Editing a minibinder against MsrB

The starting design is an 82-residue helical minibinder that sits against the bacterial peptide methionine sulfoxide reductase MsrB, mainly using its second and third helices and its tail. The structures and the effects of every edit come from computer prediction, and nothing here is measured.

Target sequence: MRKTLTPLQYKVTQQNDTEPPYKNEYWDNKREGIYVDIVSGEPLFSSKDKYDSGTGWPSFTKPLEPGNIVEREDRSLFSTRTEIRSRHADSHLGHVFPDGPKPTGLRYCMNSAALRFIPKEDLEKAGYGKYSKMFN

Starting binder: ESPIIREFAREMLRLKREFLEARKRLSRIGSAEEFRKLRMRFFERLKAIRQRFRARAEENGLDREYRETLERYKNKLWEAFQ

In silico complex, binder last:
Amino acid sequence: MRKTLTPLQYKVTQQNDTEPPYKNEYWDNKREGIYVDIVSGEPLFSSKDKYDSGTGWPSFTKPLEPGNIVEREDRSLFSTRTEIRSRHADSHLGHVFPDGPKPTGLRYCMNSAALRFIPKEDLEKAGYGKYSKMFN
Amino acid sequence: ESPIIREFAREMLRLKREFLEARKRLSRIGSAEEFRKLRMRFFERLKAIRQRFRARAEENGLDREYRETLERYKNKLWEAFQ
């Protein structure tokens, strides 16, 4: 296990594992703020785009920073899934699906173990002040 | 092996198949809320299956086999429900 990651965080981000639904840190997090990569800290999602998908994993309609999202397609007969990875850390984050709410129609279904939540009140001191105005 | 454990595995696979079929029917016209409700319904069904077979496994000394079977199939169901 790496010194900065828990075993679950390592399995998810580095070994492409999936955490349990309904037993993860952020599936029901309603607080305002942003979600960053647990490894690099690169910003990925905003609470403003989070919604309850019924999956038991945190779900978002779009990324906060599209430039930090890398998509990998899998066109096997068993899967039409599109994997989502972070650009800078190359962490496995989860998958995106076309069954989300309008206007995007997309559901970014992410593992909490790949994310770290920064509450709006901590954005400035954590170095994410550029996003503070989103939560006025 | 045990008829109880084989039935448990069969029920979990049936649930997966039924979910995928229901999701497919929603794929053209279903709203995000309809997908959410579908997932909630199927998670409740999975919970019921797990509770029923855990009780039966305990009554028959099959706790280890129950846990091993659950572990083997839960990821398949999670992936499908995702």

On the binder's second helix, Ala32 and Phe35 meet the target's Asp99 to Pro101 loop, while Arg36, Arg39 and Met40 follow its Asp52 to Thr55 loop. Binder Phe43 and Trp78 lie around target Pro21, binder Glu79 pairs with target Arg81, and the terminal Gln82 reaches target Trp57 and Cys109. Each mutant is built on and compared with the template, meaning the best design so far. Edits always name binder residues.

Arg36Asn replaces an arginine that lies against target Asp52 and Ser53 and forms a salt bridge with the aspartate. The prediction flags it as probably far looser than the template. The mutant has no reliable placement, so its contacts cannot be read. A short, neutral side chain may lack the reach and charge that suit this acidic spot.

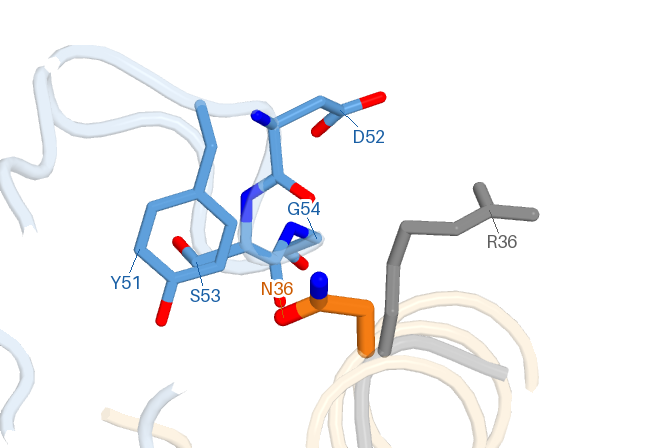
Arg36Asn is overlaid on the earlier pose near target Asp52 and Ser53, with the old side chain gray, the new one orange and target residues blue. Dashes in these pictures mark polar contacts in a single prediction; the text goes by what most predictions agree on, which may be fewer bonds.

Trp78Arg changes a third-helix ring that rests on target Pro20, Pro21 and Trp57. Should this edit be made, recognition of the target is expected to deteriorate. Arginine keeps Pro20 and Trp57 but loses Pro21, although binder Gln82 gains a hydrogen bond to the backbone of target Met110. Prolines stack well against aromatic faces, which a flexible, charged chain probably imitates poorly.

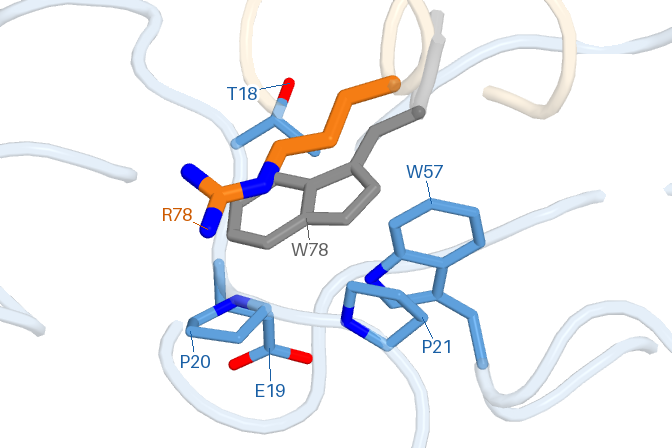
Trp78Arg is shown with target Pro20, Pro21 and Trp57.

Trp78Leu puts a branched aliphatic group in place of the same ring. It yields a binder predicted to grip less firmly than the template. No dependable pose emerges, but the result suggests that hydrophobicity alone is not enough for this patch.

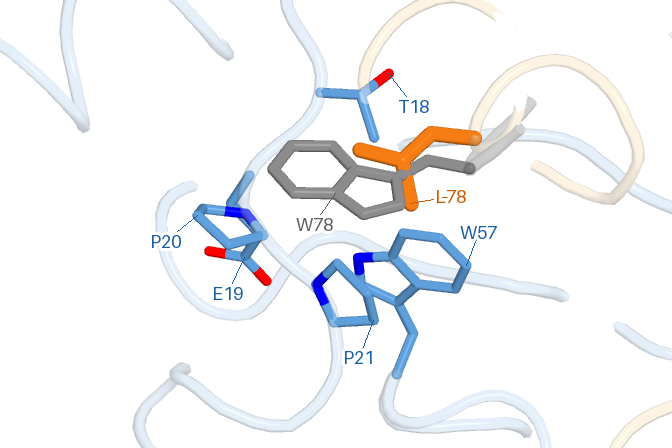
Trp78Leu is shown with target Pro20, Pro21 and Trp57.

Trp78Tyr offers those target prolines and Trp57 a smaller aromatic ring. The predicted result: a better binder. Tyrosine keeps Pro21 and Trp57 while giving up Pro20, and binder Arg39 and Met40 gain hydrogen bonds to the backbones of target Asp99 and Gly54, respectively. The smaller ring may preserve stacking while letting the second helix settle. This mutant becomes the template.

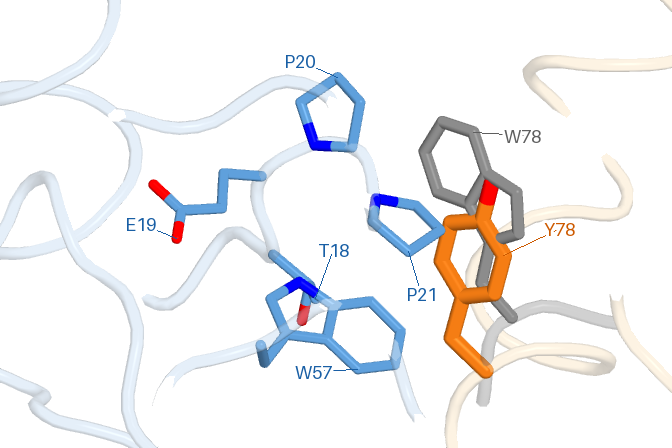
Trp78Tyr is shown with target Pro20, Pro21 and Trp57.

Phe81Met alters a tail residue that, in this template, contacts target Thr55 and Trp57 and hydrogen-bonds through its backbone to target Arg107. The variant's predicted grip is far looser than before. Methionine retains only Trp57, and the binder shifts, pulling its Arg36 off target Asp52 and its Ala32 off target Pro101. The rigid ring probably helps seat the whole binder.

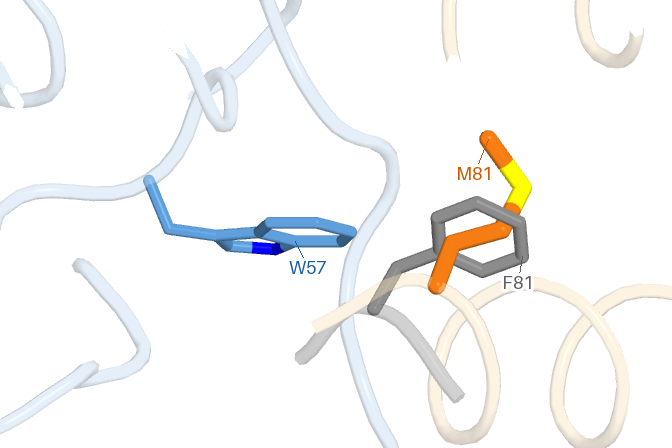
Phe81Met is shown beside target Trp57, with the old binder overlaid on the new pose.

The next mutant combines Phe81Met, again replacing the ring at target Thr55 and Trp57, with Lys76Glu, where the lysine has no lasting target contact. The pair is flagged as probably much looser than the template. Glu76 finds no steady partner, and the binder moves much as it does with Phe81Met alone, so the missing ring is the likely cause.

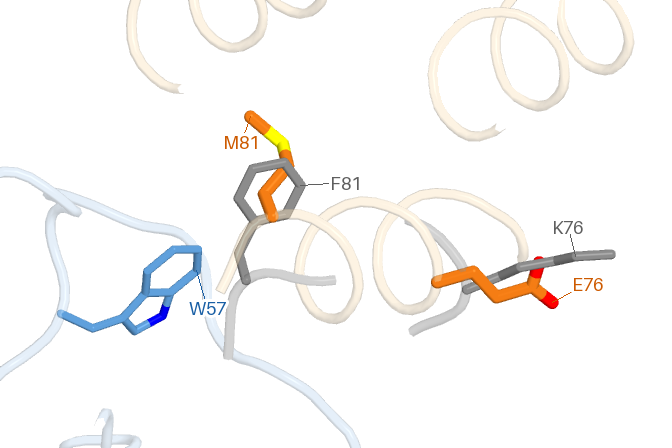
Phe81Met and Lys76Glu are shown with target Trp57, with the old binder overlaid on the new pose.

Lys16Gly changes a first-helix residue with no steady target contact, and accompanies Phe43Leu, whose original ring touches target Pro21, Tyr22, Thr55 and Trp57. With both made, predicted recognition deteriorates sharply. Leucine only grazes Pro21 and Tyr22, Gly16 stays unengaged, and the pose moves. Leucine may underfill the site, but glycine can also destabilize a helix, so the blame cannot be divided.

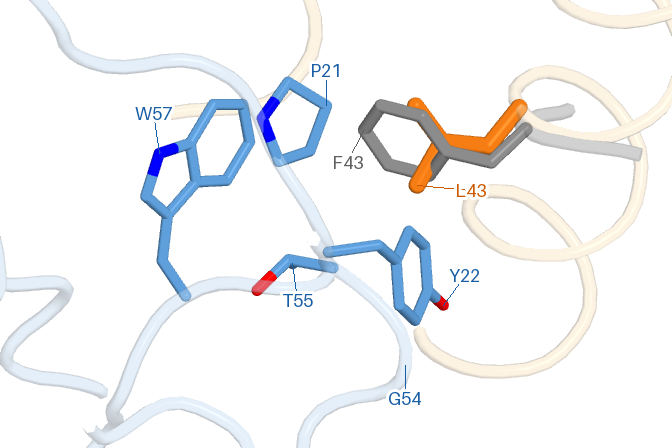
Phe43Leu is shown with target Pro21, Tyr22, Thr55 and Trp57.

Arg39Asn comes together with Lys76Glu, at the unengaged lysine. Arg39 lies along target Gly54 and Thr55, hydrogen-bonds to the target's Ser53 and Asp99 backbones, and forms a salt bridge with Asp99, but sits close to the target's positive Arg107. The pair yields a binder expected to grip more firmly than the template.

Asn39 keeps the Ser53 bond and the Gly54 and Thr55 contacts, and Glu76 now touches target Phe78. Binder Arg23 takes over the bridge to Asp99, itself near Arg107, while binder Arg36 loses its bridge to target Asp52. A compact, neutral residue may suit this loop better, though neither edit can be credited alone. Both enter the template.

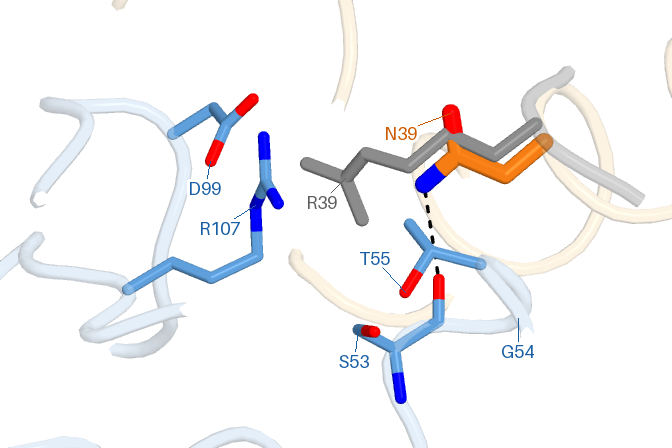
Arg39Asn is shown with target Ser53, Gly54, Thr55, Asp99 and Arg107.

Lys16Gly and Arg28Pro change two residues without steady target contacts, the latter in a binder loop. The forecast: a worse binder. The pose shifts so that the first helix meets target Phe78, which Gly16 just brushes, while Pro28 grazes target Asp99. Binder Ala32 and Arg36 lose their usual partners. Both edits alter backbone flexibility, which could change how the helices are presented.

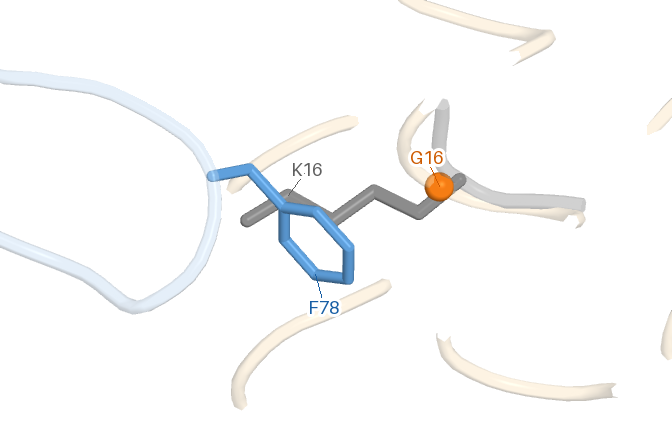
Lys16Gly is shown near target Phe78, with the old binder overlaid on the new pose.

Phe35Ile replaces the ring lying against target Asp99. This variant's computed grip is much looser than before. Isoleucine contacts target Gly54 instead, and the displaced binder loses the salt bridge from its Arg23 to Asp99. A short, branched side chain probably cannot span the gap to that loop.

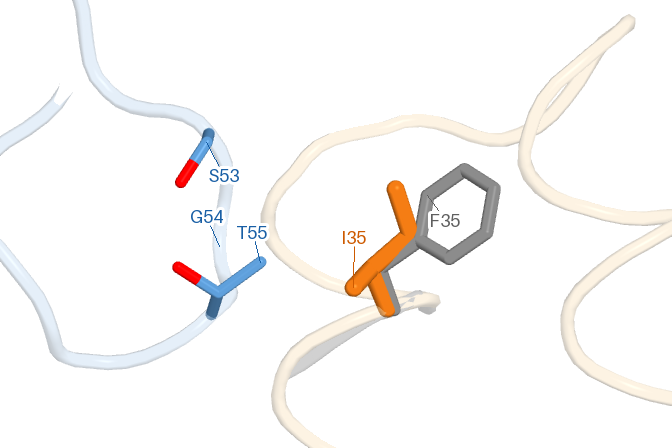
Phe35Ile is shown with target Ser53, Gly54 and Thr55, with the old binder overlaid on the new pose.

Lys16Gly is next paired with Gln51Ala on the second helix, and neither original residue keeps a target contact. The prediction flags this mutant as probably looser than the template. Both positions remain unengaged. Binder Arg36 regains its bridge to target Asp52, but binder Glu76 leaves target Phe78 and binder Glu79 loses its bond to target Ser76. The cause appears indirect, perhaps a less stable first helix.

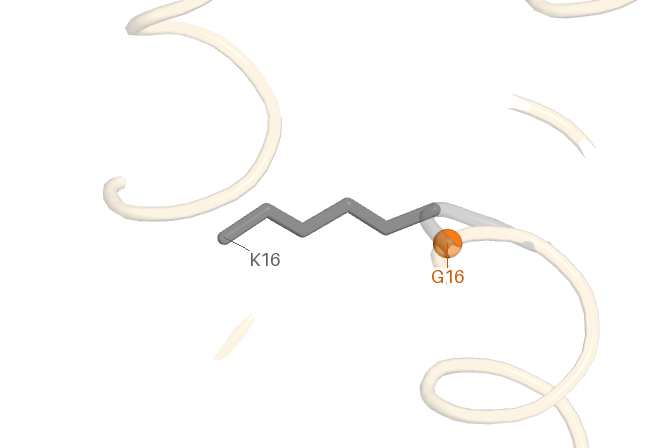
Lys16Gly is shown with no target residue close enough to draw.

Glu79Leu removes a carboxylate that hydrogen-bonds to target Ser76 and Ser79 and forms a salt bridge with target Arg81. Should it be made, modelled recognition declines. Leucine touches target Phe78 and Arg81 but can make none of those polar bonds, and the added hydrophobic contact apparently does not repay their loss.

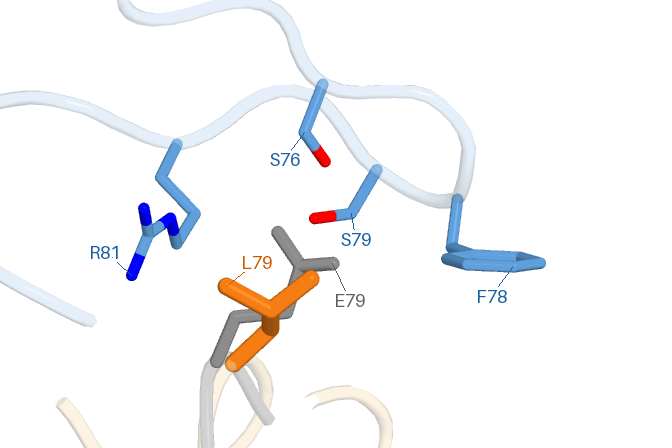
Glu79Leu is shown with target Ser76, Phe78, Ser79 and Arg81.

Tyr78Arg and Phe81Gln replace two rings that share target Trp57, the first also touching target Pro21 and the second target Thr55. They yield a binder predicted to hold less firmly than the template. Arg78 only skims its neighbours, and Gln81 keeps just the backbone bond to target Arg107. Binder Phe43 also loses target Pro21, Thr55 and Trp57, suggesting that the binder's three rings support one another.

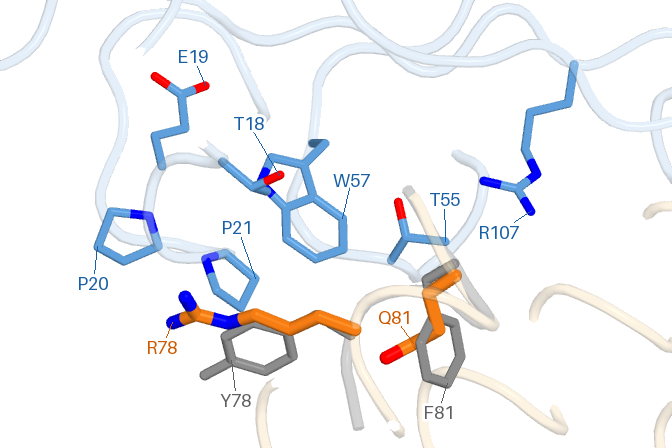
Tyr78Arg and Phe81Gln are shown with target Pro20, Pro21, Thr55, Trp57 and Arg107.

Phe35Trp enlarges the ring at target Asp99, while Glu76Gln neutralizes the residue touching target Phe78. The expected outcome: a weaker binder. Both new side chains keep those partners, and binder Arg36 recovers its bridge to target Asp52, so the contacts do not explain the decline.

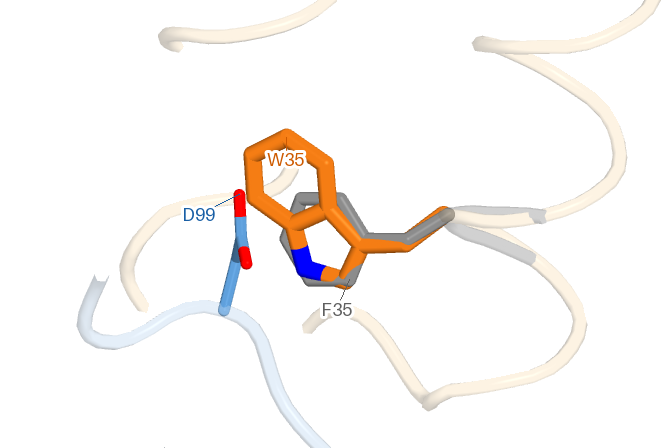
Phe35Trp is shown with target Asp99.

Arg28Pro now appears alone, at the loop position with no stable target contact. Its predicted grip is far looser than the template's. Proline makes no steady contact either, so the interface offers no explanation. Its constrained backbone may distort the turn leading into the second helix.

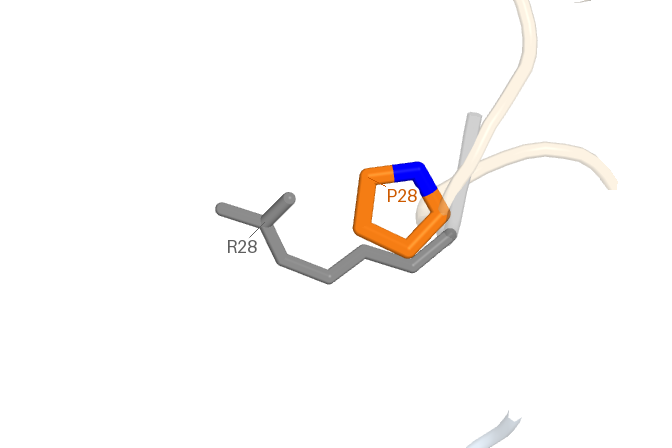
Arg28Pro is shown with the old binder overlaid on the new pose and no target residue close enough to draw.

Asn39Tyr replaces the residue bonded to the target's Ser53 backbone and lying along Gly54 and Thr55, while Glu76Lys reverses the charge beside target Phe78. Together they are flagged as probably far looser than the template. Tyr39 touches target Thr55 and Trp57 without the Ser53 bond, Lys76 has no steady partner, and the binder shifts. The bulky ring may crowd the loop, though the lysine could contribute.

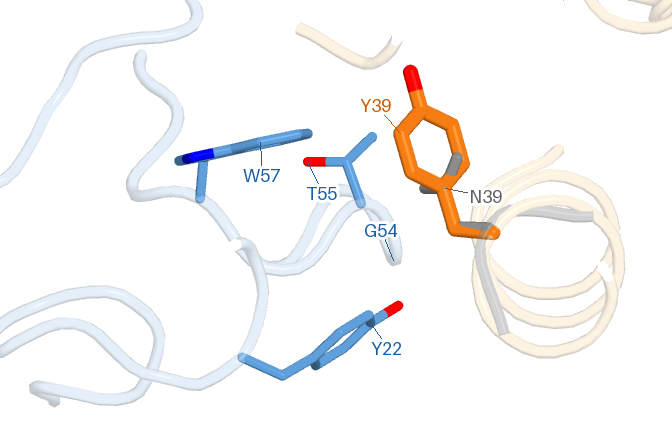
Asn39Tyr is shown with target Tyr22, Gly54, Thr55 and Trp57, with the old binder overlaid on the new pose.

Gln82Met changes the terminal residue, which touches target Thr18, Trp57 and Cys109 and hydrogen-bonds to the backbone of target Met110. Its own backbone bonds to target Arg81 and His95. With this edit, recognition is predicted to stay about the same. Methionine trades the Met110 bond for close contact with target Met110 and Asn111 and keeps the rest, probably an even exchange. The template retains glutamine.

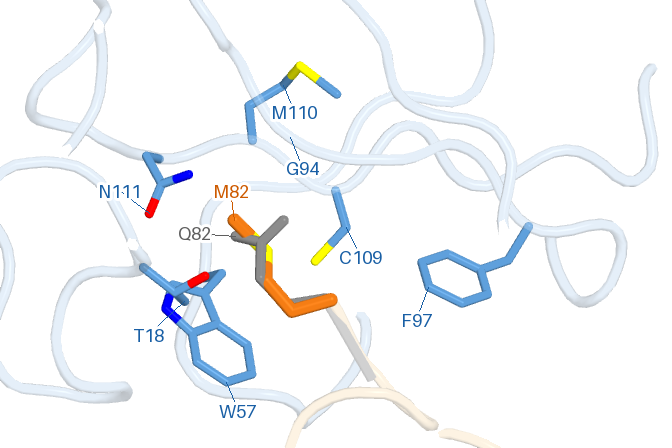
Gln82Met is shown with target Thr18, Trp57, Cys109, Met110 and Asn111.

Ala32Gly removes the methyl group resting on target Pro101, and comes with Glu76Lys at the target Phe78 contact. The pair yields a binder modelled as gripping less firmly than the template. Neither new residue holds a steady contact, and binder Glu79 loses its bond to target Ser76. Either edit could be responsible.

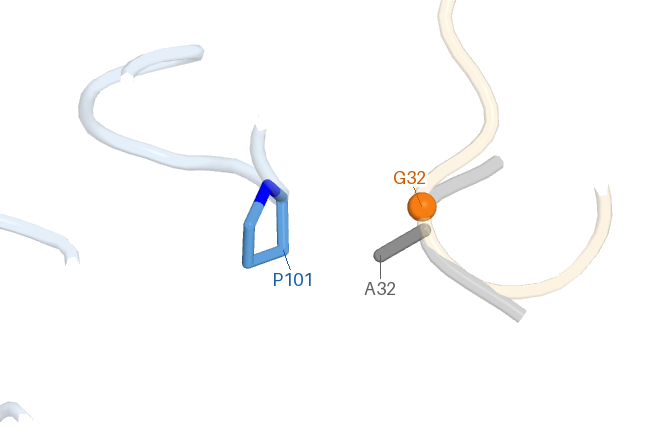
Ala32Gly is shown with target Pro101.

The best design overall carries Arg39Asn, Lys76Glu and Trp78Tyr. It has a confidently modelled interface and is predicted to bind far better than the starting design.

Final binder: ESPIIREFAREMLRLKREFLEARKRLSRIGSAEEFRKLNMRFFERLKAIRQRFRARAEENGLDREYRETLERYKNELYEAFQ

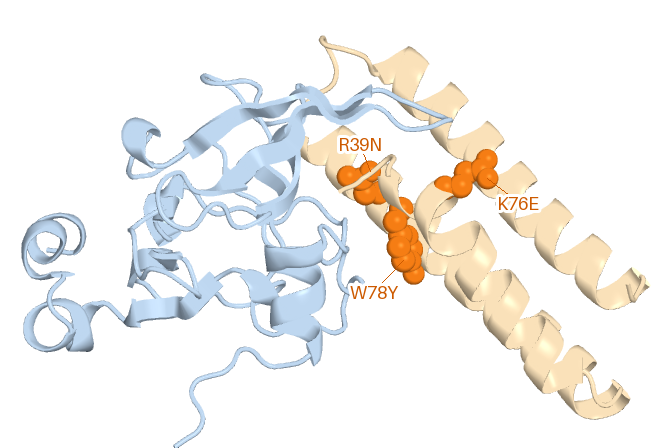
The final complex is shown with the target pale blue, the binder pale orange and the side chains that differ from the start as orange spheres.

The predictions favor aromatic rings at binder positions 43, 78 and 81, covering the target's Pro21, Thr55 and Trp57. Tyrosine does best among the residues tried at 78, and phenylalanine is preferred at 81 and, less certainly, at 43. Along the second helix, they favor Phe35 against target Asp99, Ala32 against target Pro101 and the long Arg36 beside target Asp52 and Ser53, though its salt bridge does not track the outcomes.

The polar sites favor binder Glu79 facing target Arg81 and the nearby serines. Binder Asn39 at the target's Ser53 backbone and binder Glu76 at target Phe78 are supported as a pair, while position 82 accepts glutamine or methionine. The predictions argue against replacing the interface rings with aliphatic or polar chains, removing the charge at 79, or placing proline at 28. Glycine in the helices also looks unfavorable, although it is only tested alongside other edits.